The target is a DUF1573 domain-containing protein from bacteria; the name marks a domain of unknown function, and the chain shown may be one domain of a longer protein. The binder is a nanobody, a single antibody domain that reaches its target mainly through three loops, CDR1, CDR2 and CDR3. Both chains are numbered sequentially from their first residue, so antibody numbering schemes do not apply.

Target sequence: MKRMMFLMLLAFTFTVVSAKKYPVIKFEKTVIDFGTFSQDEPVQKAIFKFTNVGDSKLVINYVHTSCGCTVAEYTKDFISPGGTGQIVVTYNGSGKMPGEFKRYVQVFTNCKDELSRIFIKGYMSAAKKE

Starting binder sequence: EVQLVESGGGLVQTGDSLRLSCAASGSISGVDASAWFRQAPGKQRELVARVSDDGSTEYADFAKVRFTISRDTAKQTVYLQMSSLRPEDTAVYYCAVFVEPGAYWGQGTQVTVSS

A model of the two together, with the target as the first chain:
Amino acid sequence: MKRMMFLMLLAFTFTVVSAKKYPVIKFEKTVIDFGTFSQDEPVQKAIFKFTNVGDSKLVINYVHTSCGCTVAEYTKDFISPGGTGQIVVTYNGSGKMPGEFKRYVQVFTNCKDELSRIFIKGYMSAAKKE
Amino acid sequence: EVQLVESGGGLVQTGDSLRLSCAASGSISGVDASAWFRQAPGKQRELVARVSDDGSTEYADFAKVRFTISRDTAKQTVYLQMSSLRPEDTAVYYCAVFVEPGAYWGQGTQVTVSS
């Protein structure tokens, strides 16, 4: 008597579930230090360059600054994957007390984590008087 | 968990006025600013108006004449008075409250302005 062996081949279907695509904002620096500067030259600019290292278009929705002494200008258009943009933060120390300062800037985007935080800091020396 | 609740949206006609309200469900400490944003279908969310902790205000160009932001700090409520409404003002309107380290956002209220 010959034994018949039945081999059951189970066809396994592999379903690839695509993860949702997000932009990812990557800053070159998240803290820019102006160092020491004189109140005679009270306006200081910081440029926060970034790259979209994610898989979909990046948008900066809003940039909130922590005081009226600080103004932010930012890339308004969509930024494609691999593309670059910038946030220009201007500090105006006119009418401020000399000394050390640190100001936060909140960057709201369509990234999975919507909030990124960047900072400016420095030391403003008193105006030179003769 | 604190939530922002918008109210006052709806369907109105060109030229009508609406007052939007945004109330916090609990106490929020350290508020930097409160704001209204809007988003029309297929468009990016845009600032409408902002009032900072010191009382200073900022308006988008389209809002400067027709809209007024105000707040009642005792009630933790921010308002947007909208006058002379136009069809292009049709959008979902969101309130936001900015604190360190982030912000609270409402779920939005629909404003629809018909001809």

The structures and the outcomes below are computed from models of the interface; no experiment has measured them.

The site on the target is mostly a strand surface. Y62, H64, Y104, Q106 and F108 give it an aromatic, partly polar face, with N61, L115 and R117 alongside. Loop residues K57, K76, F78 and E114 lie around it. A binder therefore meets rings to cover, polar groups to satisfy and several positive charges.

In the starting model, the binder's CDR3 does much of the work. F98 rests against Y62, H64 and F108, while E100 lies against Y104 and forms a salt bridge with R117. The backbones of V99 and P101 hydrogen-bond to Q106, and A103 touches F108. From CDR1, D32 hydrogen-bonds to H64 and Y104; from CDR2, R50 hydrogen-bonds to Y62. Framework residues F37, L47 and Q44 add contacts at the edge. This design is the first parent, and each trial is compared with the parent of the moment.

## Trial 1: A33D/E100V

The replacements are A33D in CDR1 and E100V in CDR3. The double variant is inferior by the score, and the parent stays. In the parent, A33 only grazes the target's H64, whereas E100 contacts Y104 and pairs with R117. The model of the variant gives no reliable placement, so the new contacts are unknown. A likely factor is charge: valine cannot form a salt bridge with R117. The share due to A33D cannot be separated.

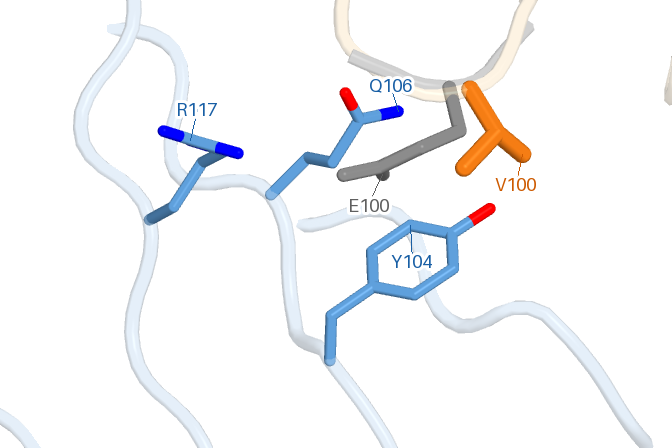
Close-up of E100V with target residues Y104, Q106 and R117; the old side chain is gray, the new one orange and the target blue. Throughout, dashed lines are the polar contacts of just the one model drawn; the discussion ignores those that don't recur across predictions.

## Trial 2: F98L/G102R

Here F98L and G102R, both in CDR3, go onto the same parent. By the score the result is far inferior, and the parent is kept. F98 covers Y62, H64 and F108 on the target, while G102 makes only slight contact with Q106 and L115. No dependable interface is modelled for the pair. Leucine is greasy but has no aromatic ring, which may make it a poorer partner for this ring-rich patch; the added arginine could also contribute.

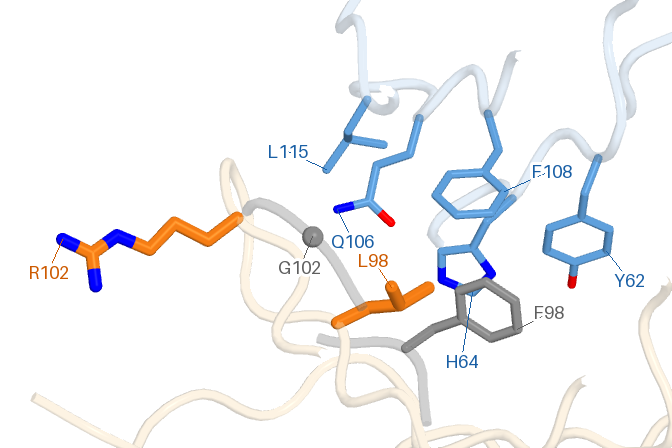
Close-up of F98L/G102R with target residues Y62, H64, Q106, F108 and L115.

## Trial 3: R50N/G102A

R50N in CDR2 is joined by G102A in CDR3. This pair is also far inferior by the score, so nothing is carried forward. The parent's R50 hydrogen-bonds to the target's Y62, and G102 has only its light touch on Q106 and L115. Asparagine is polar too, but it is shorter, and a plausible reading is that it cannot reach as arginine does. With the variant's placement uncertain, that remains a guess.

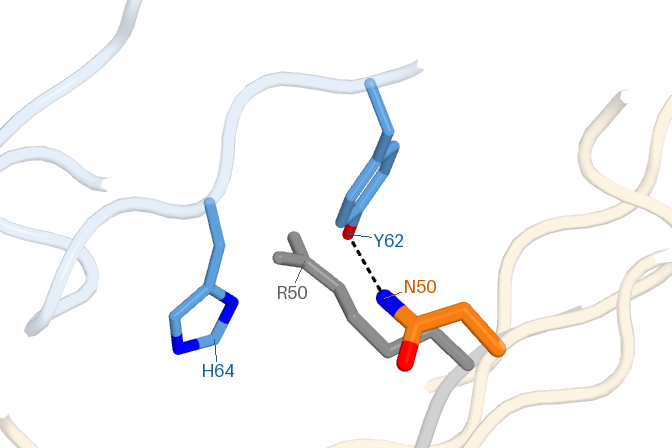
Close-up of R50N with target residues Y62 and H64.

## Trial 4: F98L/E100P

F98L returns, now with E100P. The outcome is far inferior by the score, and the parent is unchanged. Two of the parent's main CDR3 contacts are altered together: the ring of F98 against Y62, H64 and F108, and the acid of E100 beside Y104 and R117. Proline carries no charge, so loss of the salt bridge probably hurts. The model does not settle on an interface that would show how the damage divides.

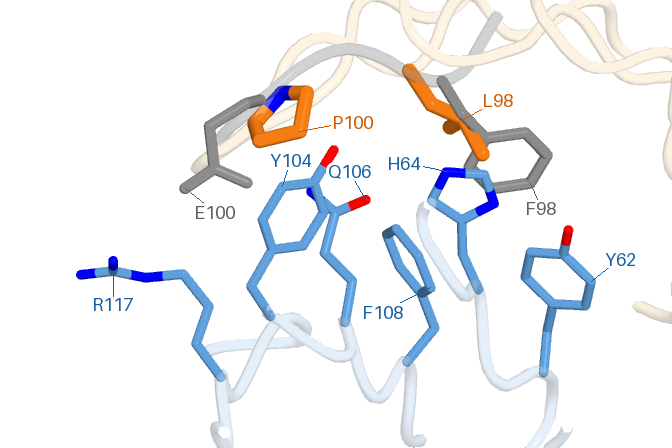
Close-up of F98L/E100P with target residues Y62, H64, Y104, Q106, F108 and R117.

## Trial 5: D32E/F98Y

D32E in CDR1 and F98Y in CDR3 are both conservative on paper. Even so, the variant is far inferior by the score, and the parent remains. D32 hydrogen-bonds to the target's H64 and Y104, and glutamate keeps the acid while adding length. Tyrosine keeps the ring of F98 but adds a hydroxyl, which may be unwelcome where the parent has a purely nonpolar side chain. The variant's contacts cannot be trusted, so neither change can be blamed alone.

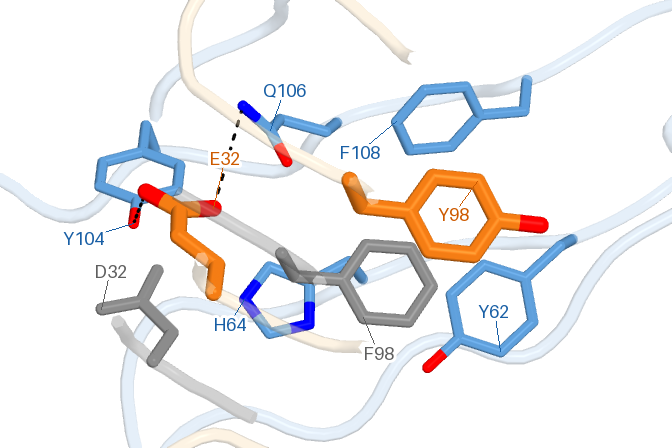
Close-up of D32E/F98Y with target residues Y62, H64, Y104, Q106 and F108.

## Trial 6: F98P/A103R

The CDR3 replacements F98P and A103R are made together. They leave the design far inferior by the score; the parent stands. F98 loses its ring, and A103, a small residue against the target's F108, becomes long and positively charged. Both changes sit poorly with the parent's contacts, and the missing aromatic surface at 98 is a reasonable suspect. Once more, the modelled placement is too uncertain to list new contacts.

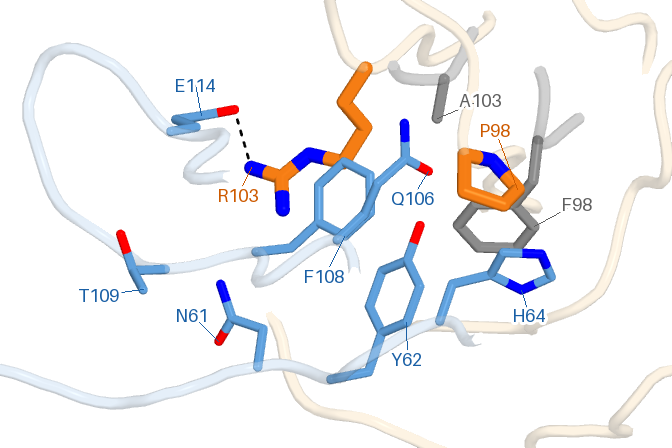
Close-up of F98P/A103R with target residues N61, Y62, H64, Q106, F108, T109 and E114.

## Trial 7: F98W/G102A

F98W enlarges the ring at 98, and G102A adds a methyl group nearby. By the score this is far inferior, and the parent does not change. Tryptophan is aromatic, so an aromatic side chain is evidently not sufficient in this combination. Its greater bulk may not fit where phenylalanine meets Y62, H64 and F108. G102A has now appeared in two failed pairs, but never alone, so its own effect is open.

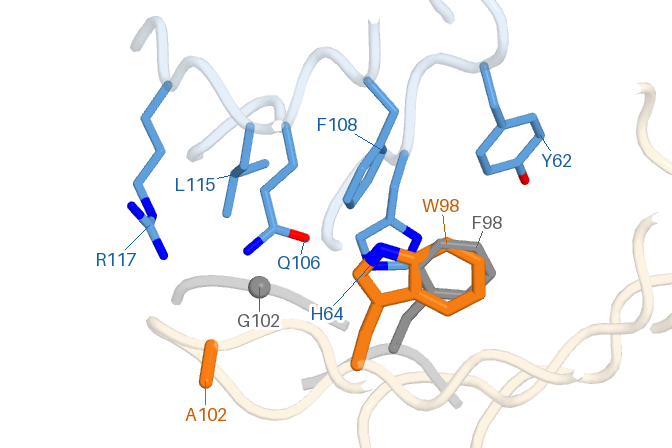
Close-up of F98W/G102A with target residues Y62, H64, Q106, F108, L115 and R117.

## Trial 8: F98Q/P101I

F98Q and P101I are the next CDR3 replacements. The pair is far inferior by the score, leaving the parent in place. Glutamine trades a nonpolar ring for a polar, flexible chain, probably a weak substitute opposite Y62 and F108. P101, meanwhile, lies against the target's R117 and hydrogen-bonds through its backbone to Q106. What isoleucine does there is unknown, since the model offers no trustworthy interface.

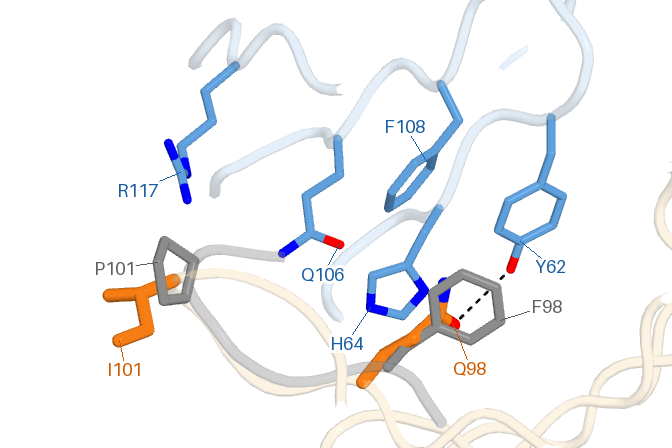
Close-up of F98Q/P101I with target residues Y62, H64, Q106, F108 and R117.

## Trial 9: D32H/P101V

D32H in CDR1 is paired with P101V in CDR3. The variant is superior by the score and becomes the new parent. D32 had hydrogen bonds to H64 and Y104; H32 hydrogen-bonds to H64 and Q106 and also lies against Y62 and H64. Histidine can combine polar and aromatic contact, a likely advantage here.

The binder also shifts on the target. A33 now meets Y62, F37 moves from Y62 to N61, and R50 hydrogen-bonds to the backbone of N61. There are costs: F98 leaves H64, V99 loses its backbone bond to Q106, and V101 only brushes L115 and R117. The gain belongs to the pair, not demonstrably to H32 alone.

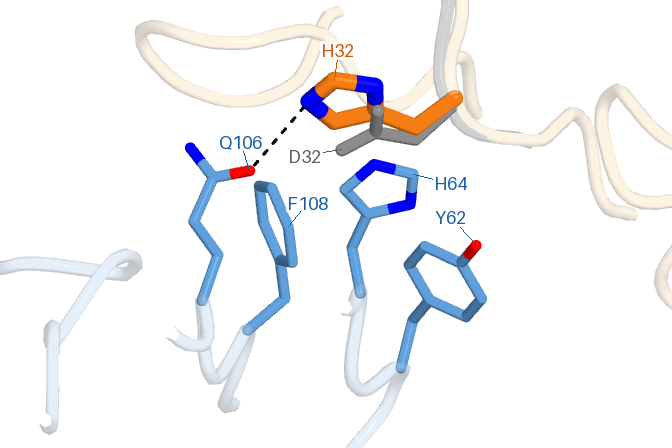
Close-up of D32H, with the old binder laid onto the new pose and target residues Y62, H64, Q106 and F108.

## Trial 10: E100A/G102I

E100A and G102I are placed on the new parent. The result is far inferior by the score and is not carried forward. In this parent, E100 has a richer role: its side chain hydrogen-bonds to Y104 and forms the salt bridge with R117, while its backbone hydrogen-bonds to Q106 and R117. Alanine has no acid group for the side-chain contacts, a probable part of the loss. Isoleucine at 102 adds bulk near F108 and L115, with an effect that cannot be isolated.

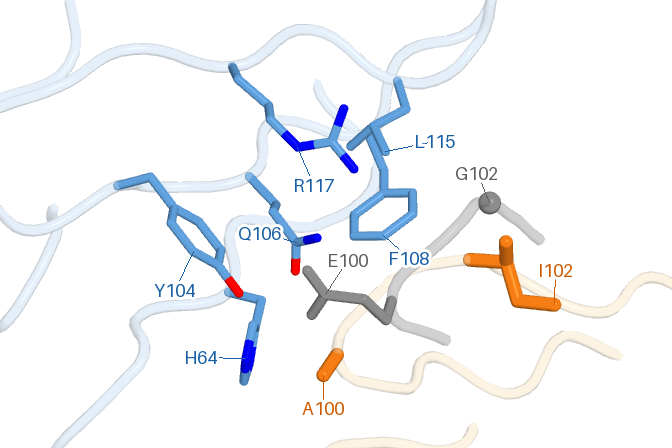
Close-up of E100A/G102I with target residues H64, Y104, Q106, F108, L115 and R117.

## Trial 11: H32Q/E100L

H32Q and E100L together are inferior by the score, though not by the large margin of the previous trial. The parent is retained. This time the contacts are visible. Q32 keeps its hydrogen bond to Q106 and its contact with H64, but loses the bond to H64 and the contact with Y62. L100 still lies against Y104 and keeps the backbone bonds to Q106 and R117; its side chain cannot replace the acid's hydrogen bond or salt bridge. Those polar losses plausibly explain the lower rank, even though R50 no longer sits close to the like-charged K76.

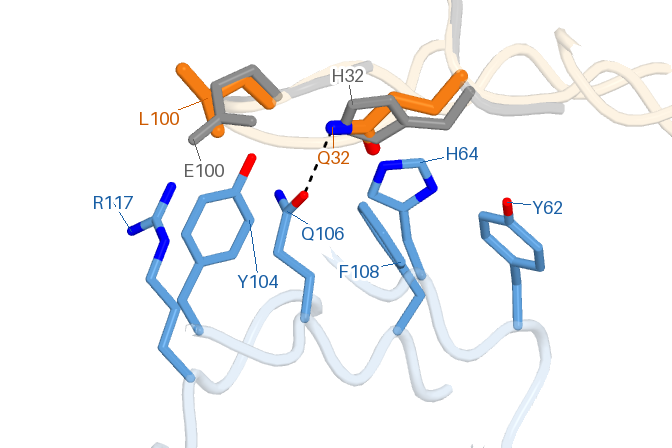
Close-up of H32Q/E100L with target residues Y62, H64, Y104, Q106, F108 and R117.

## Trial 12: A33S/R50V

A33S in CDR1 and R50V in CDR2 give a variant far inferior by the score, so the parent holds. At this stage R50 contacts Y62 and hydrogen-bonds to Y74 and the backbone of N61, despite its nearness to K76. Valine can make none of those side-chain hydrogen bonds, which may matter. A33 lies against Y62, where serine would add a hydroxyl. The new interface is not modelled reliably.

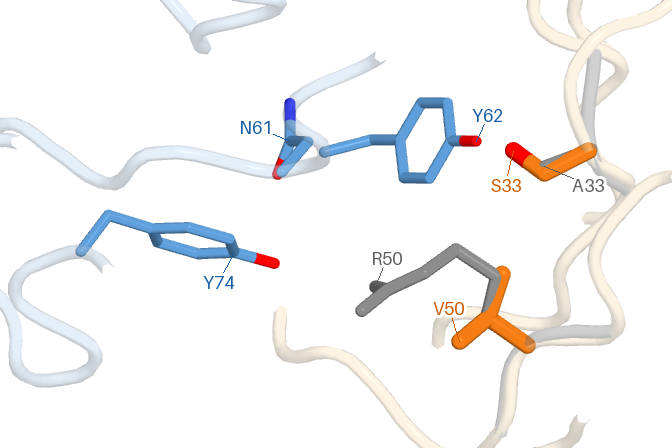
Close-up of A33S/R50V, laid onto the earlier design's pose, with target residues N61, Y62 and Y74.

## Trial 13: S34T/V99T

S34T in CDR1 and V99T in CDR3 are superior by the score, and both enter the parent. The direct contacts say little: residue 34 has no steady contact before or after, and residue 99 makes the same slight contact with Q106 and F108. Elsewhere, A103 gains contact with F108, while R50 loses its hydrogen bonds to N61 and Y74 and moves away from K76. These mixed changes do not clearly explain the gain.

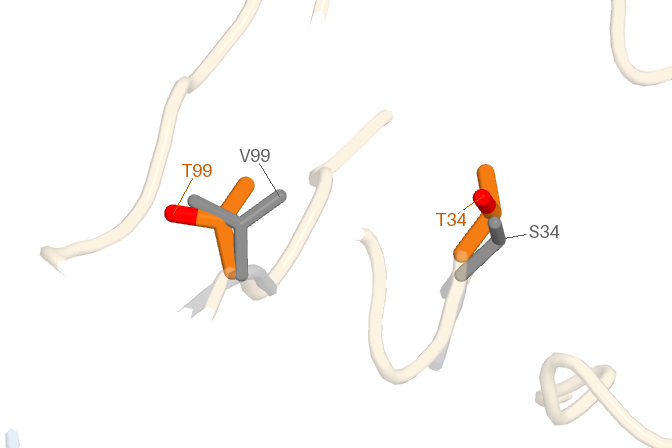
Close-up of S34T/V99T, with no target residue close enough to be drawn.

## Trial 14: E58W/T99M

E58W in CDR2 and T99M in CDR3 make the design far inferior by the score; the parent stays. The pose shifts. E58 had a light contact with the target's K76, and W58 has no steady contact. M99 still only skims Q106 and F108. Losing a negative charge near K76 may contribute, but these small contact changes do not account for so large a drop.

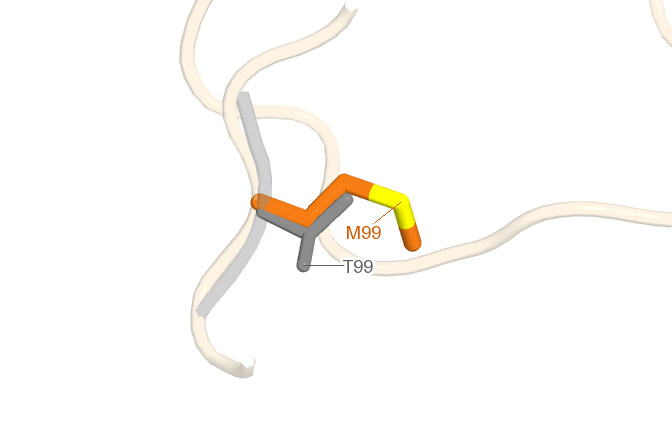
Close-up of T99M, with no target residue close enough to be drawn.

## Trial 15: E58F/F98L

E58F is combined with F98L. By the score the pair is far inferior, and it is set aside. L98 keeps contact with Y62 and F108 but loses N61, while F58 loses the slight contact with K76. H32 gains F108 as A103 lets it go. Leucine's smaller, non-aromatic side chain probably covers the patch less well, although E58F prevents a clean verdict.

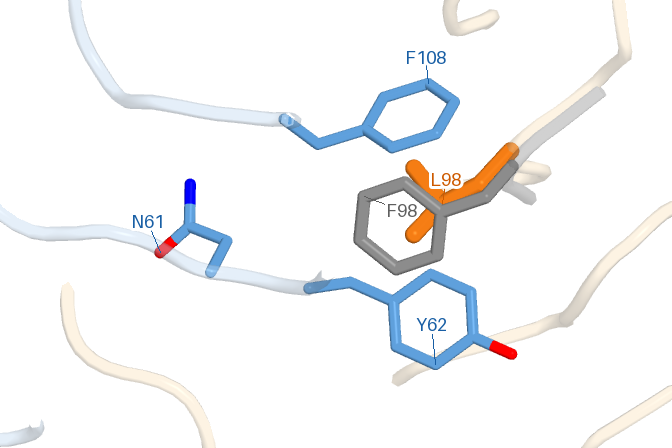
Close-up of F98L with target residues N61, Y62 and F108.

## Trial 16: R50L/G102S

R50L in CDR2 and G102S in CDR3 are superior by the score and become part of the parent. L50 lies against Y62, just as R50 did, and S102 keeps the glycine's faint contact with F108 and L115. Since R50 had already lost its hydrogen bonds, an uncharged side chain may suit its remaining nonpolar role. The listed contacts are otherwise unchanged, so they do not show which replacement helps.

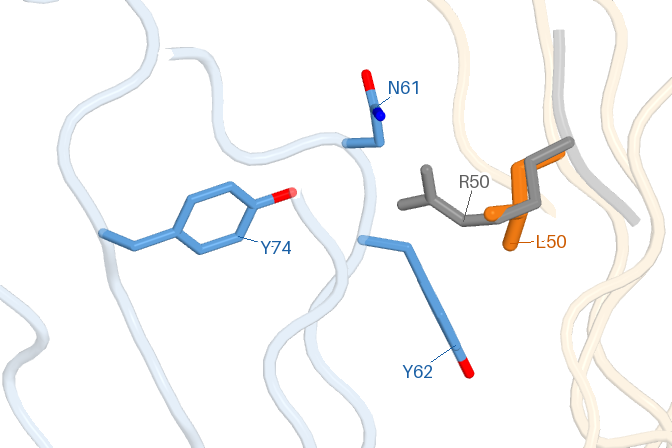
Close-up of R50L with target residues N61, Y62 and Y74.

## Trial 17: T99Q/A103G

T99Q and A103G, both in CDR3, are far inferior by the score, and the parent is not replaced. A103 lies against the target's F108; glycine removes its methyl group, a small but possibly useful nonpolar surface. T99 makes only slight contact with Q106 and F108, and glutamine is larger. With no dependable placement for the variant, the two effects stay entangled.

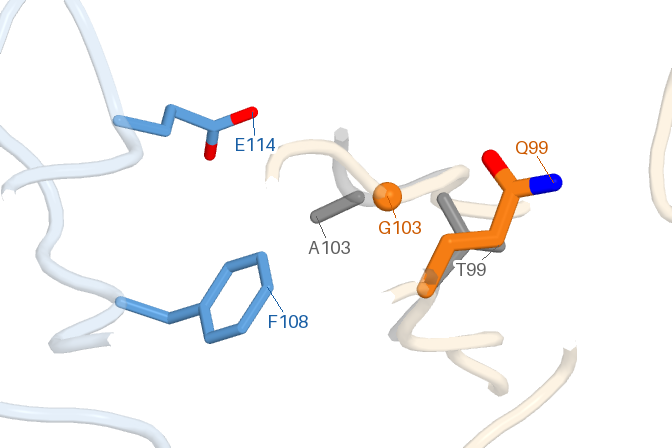
Close-up of T99Q/A103G, laid onto the earlier design's pose, with target residues F108 and E114.

## The best design

The best design is the parent from trial 16, carrying D32H, S34T, R50L, V99T, P101V and G102S. It is far superior to the starting binder by the score, and its predicted interface is confident.

Final binder sequence: EVQLVESGGGLVQTGDSLRLSCAASGSISGVHATAWFRQAPGKQRELVALVSDDGSTEYADFAKVRFTISRDTAKQTVYLQMSSLRPEDTAVYYCAVFTEVSAYWGQGTQVTVSS

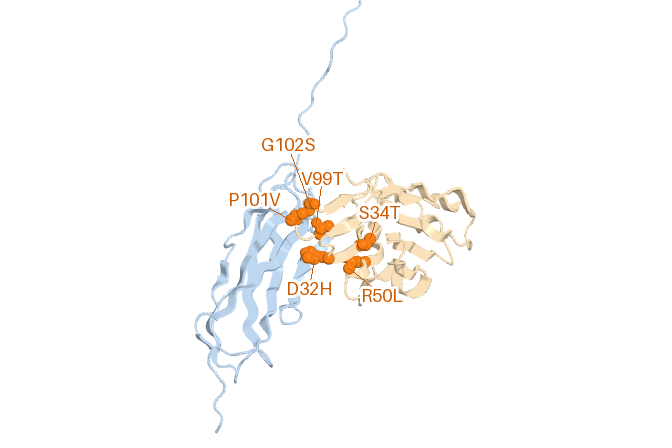
The whole final complex, with the target pale blue, the binder pale orange and the side chains that differ from the start shown as orange spheres.

## What this target wants from a binder

The predictions favor phenylalanine at binder position 98, against N61, Y62 and F108. Leucine, tyrosine, tryptophan, proline and glutamine all accompany large losses there, though always beside another replacement. Position 100 favors glutamate: its side chain bonds to Y104, and its backbone reaches Q106 and R117. Valine, proline, alanine and leucine all fare worse in their pairs.

At position 32, histidine is the favored choice, joining polar bonds to H64 and Q106 with contact against H64. Position 50 depends on context: leucine suits the final pose against Y62, while asparagine and valine fail in earlier parents where arginine still hydrogen-bonds. Small alanines are favored at 33, beside Y62, and at 103, beside F108. An acid at 58 is worth keeping, since E58 forms a salt bridge with K76 in the final model.

Threonine at 99 and serine at 102 belong to successful pairs, but their separate value is unproven. The main things to avoid are replacing the ring at 98, removing the acid at 100, and putting large aromatics at 58.